# Reshaping a minibinder for an Actinomycetota carrier domain protein

The target is a carrier domain-containing protein from Actinomycetota. The site is a largely helical surface with adjoining loops, where hydrophobic side chains lie among acidic and basic ones.

Target sequence: MANVDSSVDESVKEAVTEALALDDDEVTMESTLMNDLGAESIDLLDILFRIEKSTGVKIEASDLGDYIQGGIPDDEFSDDSEVITAKGAEHLAKIMPQLDPSDVEGSVKADEVIGLFTVQNLVDLVKSRANRAA

The starting binder, a 69-residue minibinder with two helices: NELEELEEILEILEEILKELFKEVHEKEARGGGDEEIEEEIEFLMIMIRILFQIFQEIYKLIRRIRRNQ

Folding the sequences together gives this model.
Amino acid sequence: MANVDSSVDESVKEAVTEALALDDDEVTMESTLMNDLGAESIDLLDILFRIEKSTGVKIEASDLGDYIQGGIPDDEFSDDSEVITAKGAEHLAKIMPQLDPSDVEGSVKADEVIGLFTVQNLVDLVKSRANRAA
Amino acid sequence: NELEELEEILEILEEILKELFKEVHEKEARGGGDEEIEEEIEFLMIMIRILFQIFQEIYKLIRRIRRNQ
């Protein structure tokens, strides 16, 4: 029986390793794409393209932002200084369970959240979009 | 309206960036060690970085407009 979940895990890890020119043993599911592995914002776009090529799941840059923000209005997700609110932190902890909401609320800016995004978080996003795209 | 137009421009830029990355990947697969192909890749990457910078600036503008509404 084919295991789609296993295929997505491997496709995402391969996209990350190829885009960042890393060895297979440098990438774990817990690695943050930017902070641990050194991805820049432009590398994230390359990774998403490679994922689409290998899985058929199209993820646009706006889809990544929408996933992180979860449909919460901008002024409820972060404050006027772009710092994550209590509501934003509660949501982020749901989709990024490695995060403690108390470490995020009032401390992390919205544009810094992507730096905490892991390979596992990206895999979960890809699987979520694959299930919607029927 | 202006917000929708900016969002459409971002979509177009993302499609262009995707095509440029595709071309880079194809040249990398074909051309290890060929100086002319490596120069073409370098040029494409310069274009990609410039277009991505424009993409980022439009994205920032869209966020600013949304927060002010």
């Amino acid at each position: 029986m084919a295991n789609v979940d296993s295929s997505v895990d491997e496709s995402v890890k391969e996209a990350v390793t190829e885009a960042l020119a890393l060895d297979d043993d440098e990438v774990t599911m817990e690695s943050t794409l930017m902070n641990d592995l050194g991805a820049e914002s432009i590398d994230l776009l390359d990774i998403l393209f490679r994922i689409e090529k290998s899985t058929g799941v199209k993820i646009e840059a706006s889809d990544l932002g929408d996933y992180i923000q979860g449909g919460i209005p901008d002024d409820e997700f972060s404050d006027d200084s772009e710092v994550i609110t209590a509501k934003g932190a509660e949501h982020l902890a749901k989709i990024m369970p490695q995060l403690d909401p108390s470490d995020v609320e009032g401390s992390v800016k919205a544009d810094e959240v992507i730096g905490l995004f892991t390979v596992q978080n990206l895999v979960d996003l890809v699987k979520s979009r694959a299930n919607r795209a029927a | 309206n202006e917000l929708e137009e900016l969002e459409e421009i971002l979509e177009i830029l993302e499609e262009i960036l995707k095509e440029l990355f595709k071309e880079v990947h194809e040249k990398e697969a074909r051309g290890g060690g060929d100086e002319e192909i490596e120069e073409e890749i370098e040029f494409l990457m310069i274009m990609i970085r410039i277009l991505f910078q424009i993409f980022q600036e439009i994205y920032k503008l869209i966020r600013r407009i949304r927060r002010n509404q």

On the target, Ile42, Leu45 and Phe49 form a hydrophobic patch, with Asp46, Arg50, Glu52 and Lys53 on the same helical stretch and Lys58, Glu60 and Ala61 just beyond it. All structures here are models, so read every effect on binding as a prediction, not a measurement.

Each candidate is built on the current lead, the best design so far, and compared with it. Edits always refer to binder residues.

## Candidate 1: His25Tyr and Tyr59Met

In the His25Tyr and Tyr59Met variant, the binder's predicted hold on the target is stronger. His25, on the first helix, hydrogen-bonds to the target's Asp46 and Arg50 and packs against Phe49 and Arg50. Tyrosine keeps the Asp46 bond and the Arg50 packing, and its longer reach adds a bond to the Asp46 backbone. Position 59 makes no steady target contact with either side chain, so Tyr25 is the likelier cause, though the edits are not separated. Both enter the current lead.

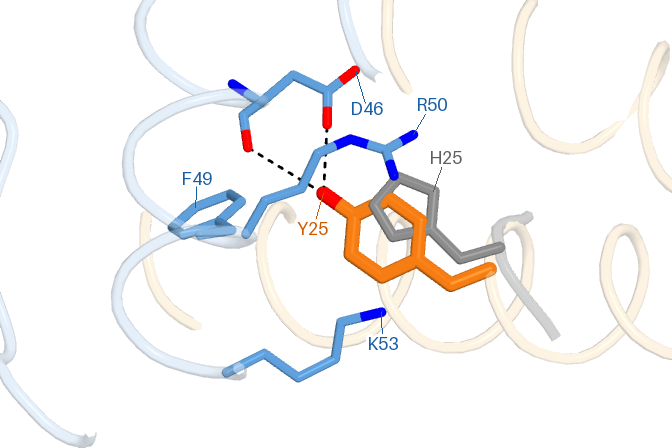
His25Tyr with target Asp46, Phe49, Arg50 and Lys53; close-ups show the old side chain in gray, the new in orange and target residues in blue. Here and below, any dashes link polar atoms that lie close in one sampled model; some don't hold up in repeat predictions, and the text doesn't count them.

## Candidate 2: Phe21Leu and Arg67Lys

Predicted binding after Phe21Leu and Arg67Lys is far worse than that of the current lead. Phe21 rests against the target's Asp46 and Phe49, while Arg67, near the end of the second helix, hydrogen-bonds to Ser78 and the backbone of Asp74, Ser78 and Asp79. The variant has no reliable docking position. Leucine offers less surface than a ring and lysine fewer hydrogen-bond donors than arginine, so either could be responsible. Neither is kept.

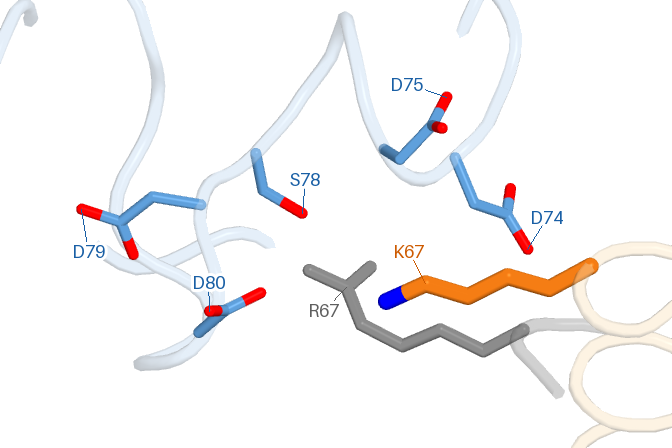
Arg67Lys with target Asp74, Ser78 and Asp79.

## Candidate 3: Phe52Leu

The binder is changed by Phe52Leu, and severe impairment of binding is predicted. From the second helix, Phe52 covers the target's Ser41, Ile42 and Leu45. With leucine, the model cannot place the binder confidently. Leucine is also hydrophobic, which suggests that this spot needs the size or flat shape of the ring. Phe52 stays.

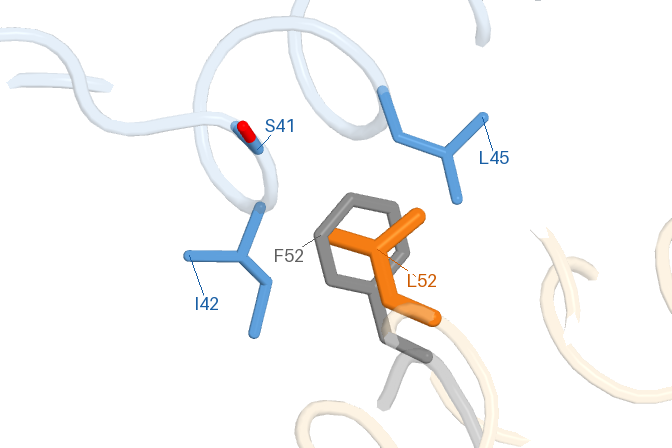
Phe52Leu with target Ser41, Ile42 and Leu45.

## Candidate 4: Phe21Gln

In the Phe21Gln variant, the modelled hold on the target is much weaker. Glutamine replaces the ring lying against the target's Asp46 and Phe49 with a flexible polar side chain, and no dependable complex emerges. This single edit shows that position 21 matters in its own right, probably through aromatic packing, which leucine also lacks. The current lead keeps Phe21.

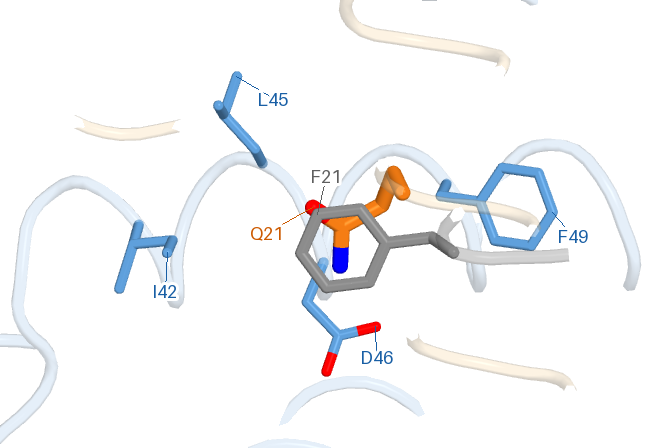
Phe21Gln with target Ile42, Leu45, Asp46 and Phe49.

## Candidate 5: Lys18Asn

Binding after Lys18Asn is predicted to fall far below that of the current lead. Lys18, on the first helix, lies along the target's Phe49 and forms a salt bridge with Glu52. Short, neutral asparagine still touches Phe49 but loses the bridge. It also removes a positive charge near the target's Lys58, yet that relief apparently cannot make up for the loss. The edit is dropped.

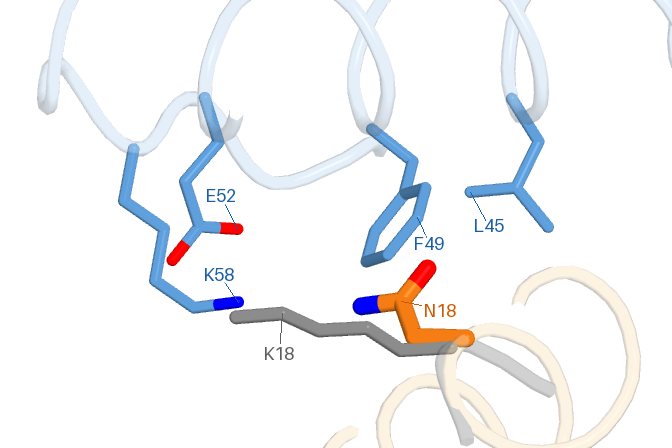
Lys18Asn with target Phe49, Glu52 and Lys58.

## Candidate 6: Lys18Arg

The binder is changed by Lys18Arg, and the expected result is enhanced binding. Like lysine, arginine packs on the target's Phe49, pairs with Glu52 and sits near Lys58, so the contacts alone do not explain the gain. Its broad guanidinium group may engage the carboxylate and the ring more effectively. Arg18 joins the current lead.

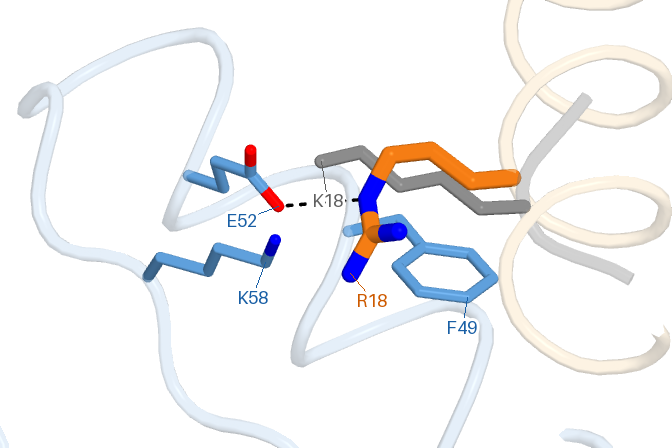
Lys18Arg with target Phe49, Glu52 and Lys58.

## Candidate 7: Glu11Lys

In the Glu11Lys variant, the predicted hold is essentially unchanged. Position 11 of the first helix has no lasting contact with the target before or after, which probably explains why even reversing its charge matters so little. The current lead stands.

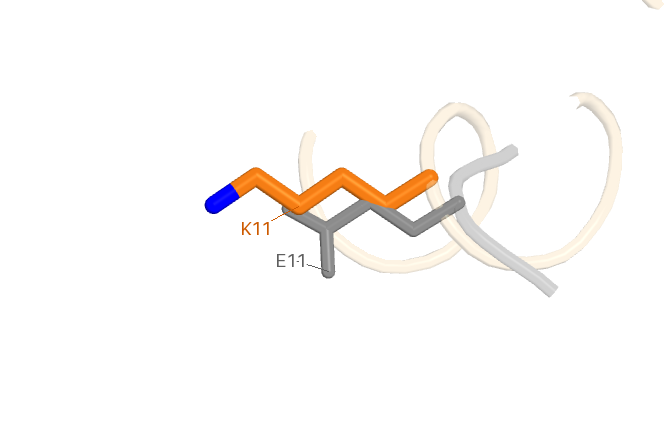
Glu11Lys, with no target residue close enough to draw.

## Candidate 8: Arg18Lys and Arg67Val

Computed binding after Arg18Lys and Arg67Val is much worse than that of the current lead. Lys18 keeps the same target partners but undoes the gain of candidate 6. Arg67, which in this model forms a salt bridge with the target's Glu82, becomes an uncharged valine touching Asp74. The binder's Leu17 also picks up contact with Phe49. The lost bridge may add to the cost of restoring lysine, but Arg67Val is not tested alone. Both edits are discarded.

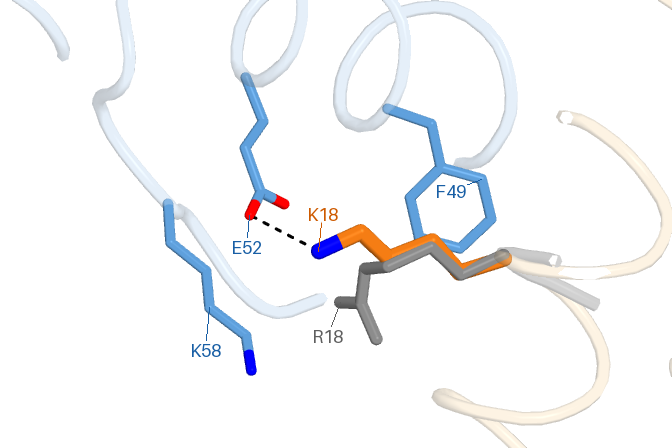
Arg18Lys with target Phe49, Glu52 and Lys58.

## Candidate 9: Glu14Arg and Tyr25Arg

The binder is changed by Glu14Arg and Tyr25Arg, and a large loss of binding is predicted. Glu14, on the first helix, packs against the target's Phe49 and Glu60 and hydrogen-bonds to the Ala61 backbone. Tyr25 bonds to Asp46 and lies against Phe49, Arg50 and Lys53. The variant finds no convincing binding arrangement. Arginine at 14 cannot accept a backbone hydrogen bond, and at 25 it brings positive charge toward basic residues. Either could hurt, and neither is kept.

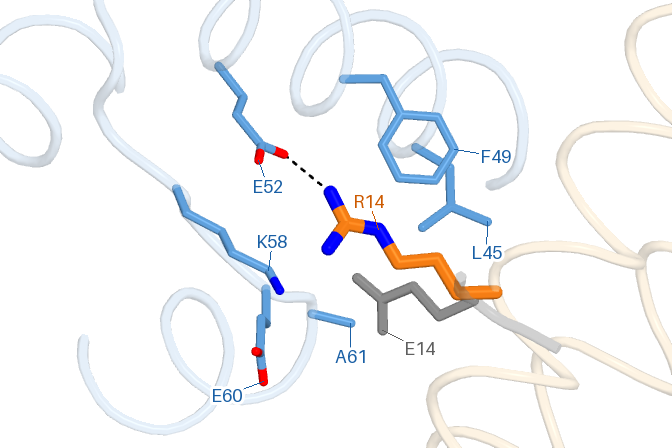
Glu14Arg with target Phe49, Glu60 and Ala61.

## Candidate 10: Glu14Lys and Glu28Leu

In the Glu14Lys and Glu28Leu variant, the expected hold is far weaker, and the binder's placement becomes uncertain. Lysine removes the carboxylate that bonds to the target's Ala61 backbone, while leucine cannot make Glu28's salt bridge with the target's Arg50. Polar anchors at both ends of the first helix's contact strip go together, so their shares cannot be separated. The current lead is retained.

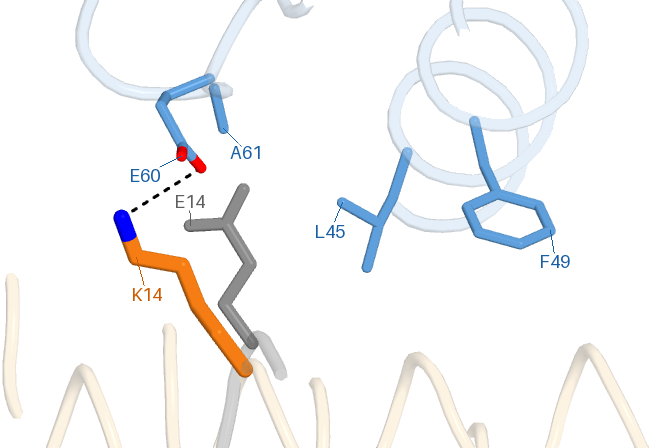
Glu14Lys with target Phe49, Glu60 and Ala61.

## Candidate 11: Arg49Phe

Predicted binding after Arg49Phe is on par with that of the current lead. The binder's Arg49, on the second helix, only grazes the target's Ile42, and phenylalanine does no more. A ring seems to add little where it has almost nothing to lie against. The edit is not adopted.

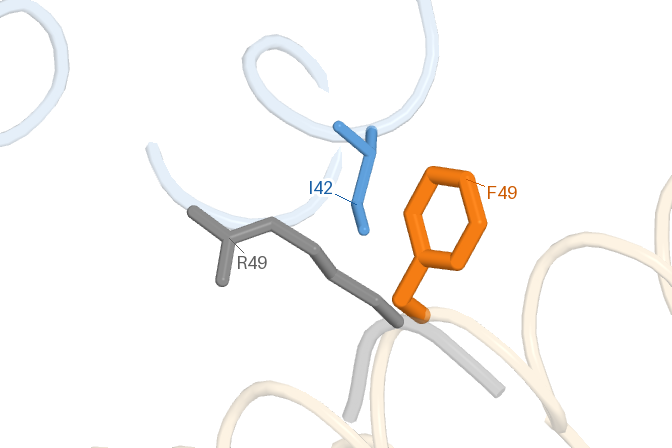
Arg49Phe with target Ile42.

## Candidate 12: Lys22Phe

The binder is changed by Lys22Phe, and the prediction is improved binding. In the current lead, Lys22 of the first helix makes no steady target contact. Phenylalanine settles against the target's Phe49, Glu52 and Lys53, and the binder's Arg18 now packs on Glu52 as well as pairing with it. The ring probably extends the buried surface, using the carbon stems of the charged residues as packing partners. Phe22 is carried forward.

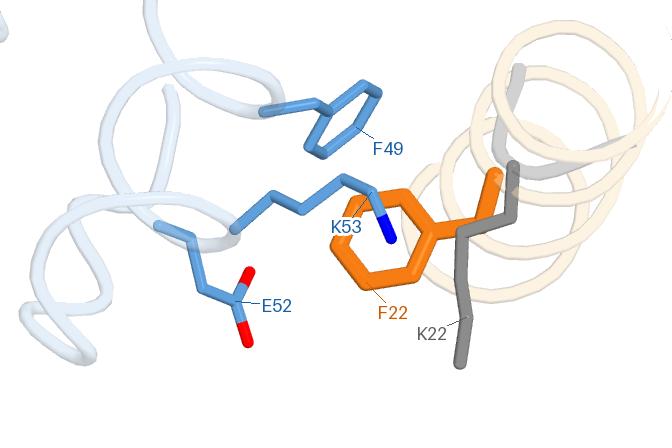
Lys22Phe with target Phe49, Glu52 and Lys53.

## Candidate 13: Phe52Leu

In the Phe52Leu variant, now built on a lead containing Arg18 and Phe22, the modelled hold is weaker. Leucine touches the target's Ser41 and Ile42 but misses Leu45, and the binder's Leu17 loses Leu45 too. New contacts from the binder's Gln56 to Ser41 and Arg49 to Ile42 do not compensate. The penalty is milder than in candidate 3, perhaps because the first helix now contributes more. Phe52 stays.

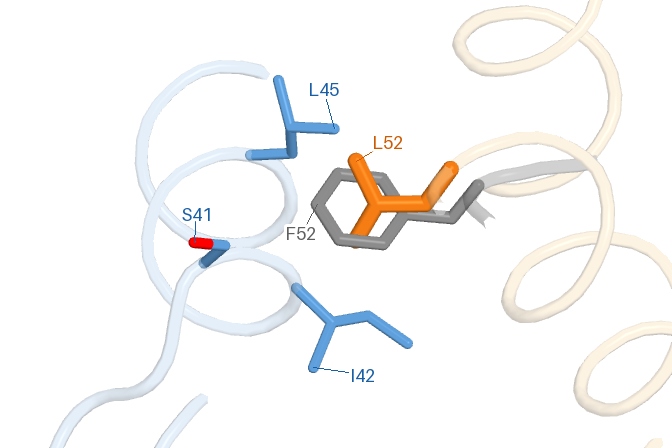
Phe52Leu with target Ser41, Ile42 and Leu45.

## Candidate 14: Glu14Asp and Leu17Trp

Binding after Glu14Asp and Leu17Trp is computed to be far worse than that of the current lead. The shorter Asp14 loses the target's Phe49 and the Ala61 backbone bond, while sitting against the like-charged Glu60. Trp17 keeps leucine's contact with Leu45 and adds Phe49. The binder's Phe21 gains Leu45, but its Tyr25 loses Lys53 and its Phe52 loses Ile42. Short reach at 14, crowding at 17 or both may shift the fit. Neither edit is retained.

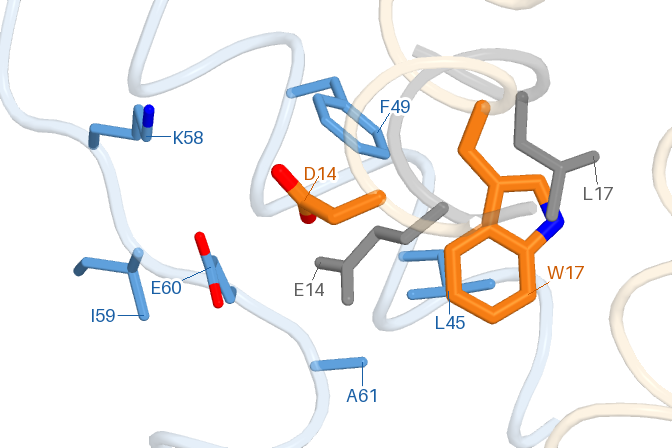
Glu14Asp and Leu17Trp with target Leu45, Phe49, Glu60 and Ala61.

## Candidate 15: Glu14Lys

The binder is changed by Glu14Lys alone, and impaired binding is predicted. Lysine makes a salt bridge with the target's Glu60 but gives up glutamate's packing and its bond to the Ala61 backbone. The binder also loses Glu15's salt bridge to Lys58, Arg18's packing on Glu52 and Phe55's on Ala61, although Phe21 gains Leu45. Matching the nearest charge appears to be worth less than the backbone bond and the fit around it. Glu14 stays.

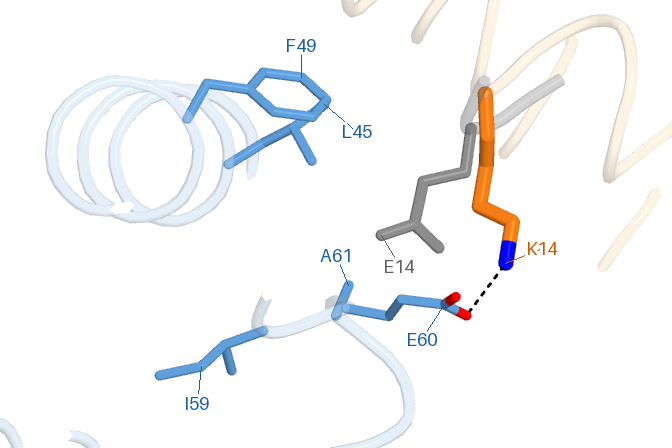
Glu14Lys with target Phe49, Glu60 and Ala61.

## Candidate 16: Gly32Ala and Lys60Met

In the Gly32Ala and Lys60Met variant, the expected hold is about the same. Position 32 is in the binder's connecting loop and position 60 in its second helix. Neither engages the target steadily before or after, consistent with the neutral result. The current lead is unchanged.

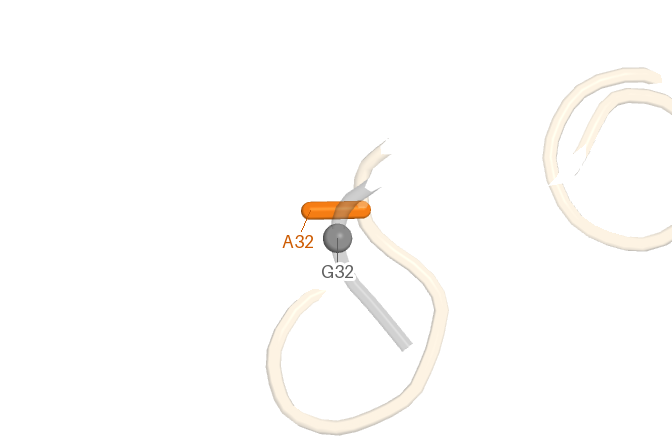
Gly32Ala, with no target residue near enough to show.

## Candidate 17: Glu5Arg and Glu11Lys

Predicted binding after Glu5Arg and Glu11Lys is level with that of the current lead. Both lie early in the first helix, without persistent target contacts in either form. Although the target is acidic overall, adding positive charge away from the interface brings no evident benefit. Neither edit is taken up.

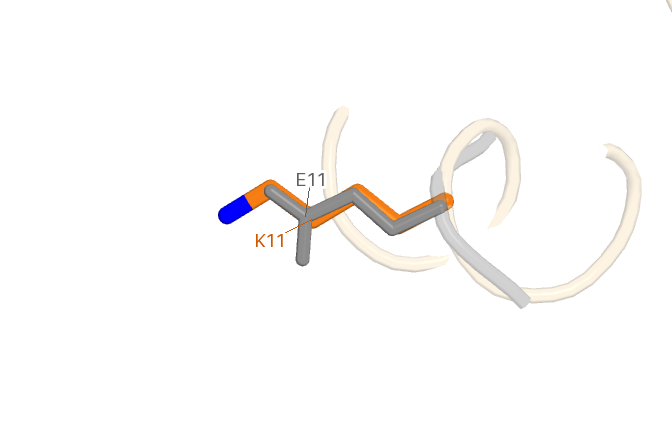
Glu11Lys, with no target residue within drawing range.

## Candidate 18: Phe52Val and Arg67Asn

The binder is changed by Phe52Val and Arg67Asn, and weaker binding is predicted. Valine retains only the target's Ile42, losing Ser41 and Leu45, and the binder's Leu17 shifts from Leu45 to Phe49. Asn67 hydrogen-bonds to the target's Glu82, which arginine only brushes here, and the binder's Gln56 bonds to Ser41. The lost packing echoes Phe52Leu and is the likelier cause, though the edits are not separated. Both are dropped.

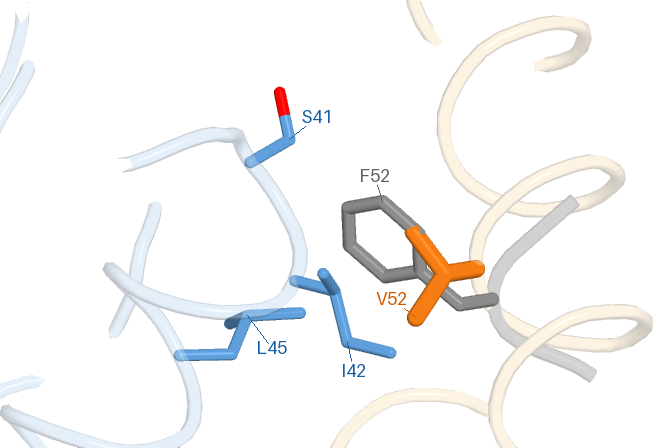
Phe52Val with target Ser41, Ile42 and Leu45.

## The best design

The best design is candidate 12, which carries Lys18Arg, Lys22Phe, His25Tyr and Tyr59Met. It is predicted to bind far better than the starting binder, with a confidently modelled interface.

Final sequence: NELEELEEILEILEEILRELFFEVYEKEARGGGDEEIEEEIEFLMIMIRILFQIFQEIMKLIRRIRRNQ

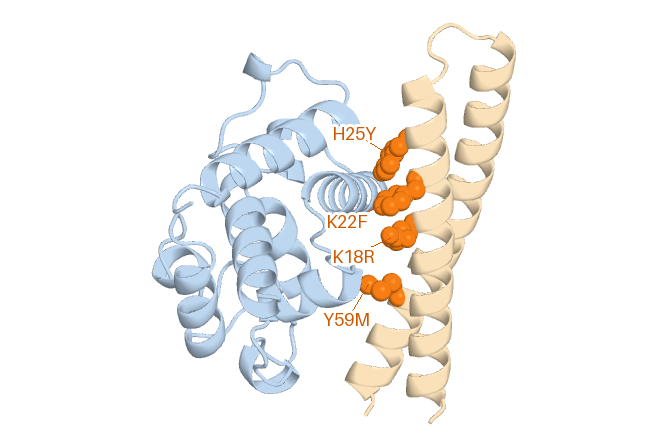
The final complex, with the target in pale blue, the binder in pale orange and side chains that differ from the start as orange spheres.

## What this target wants from a binder

The predictions favor aromatic cover for the target's hydrophobic patch. The binder's Phe21, Phe22 and Tyr25 gather around Phe49, with the tyrosine also bonding to Asp46, while its Phe52 spans Ser41, Ile42 and Leu45. Leu17, Ile48 and Phe55 add packing on the target's Leu45, Ile42 and Ala61 respectively, though none is tested alone.

Around that core, the models favor polar side chains with enough reach: arginine at binder position 18 for the target's Glu52, and glutamate at 14 for the Ala61 backbone. The binder's Glu15 and Glu28 pair with the target's Lys58 and Arg50. The value of Arg67 remains unclear, since its partners vary and it is only edited in combination.

The predictions argue against replacing the rings at 21 and 52 with smaller or polar side chains, putting a short neutral residue at 18, or making 14 positive simply because the target's Glu60 is nearby. The edits tried at binder positions 5, 11, 32, 49 and 60 change little, so charge and aromatic surface are best placed where the target offers a close partner.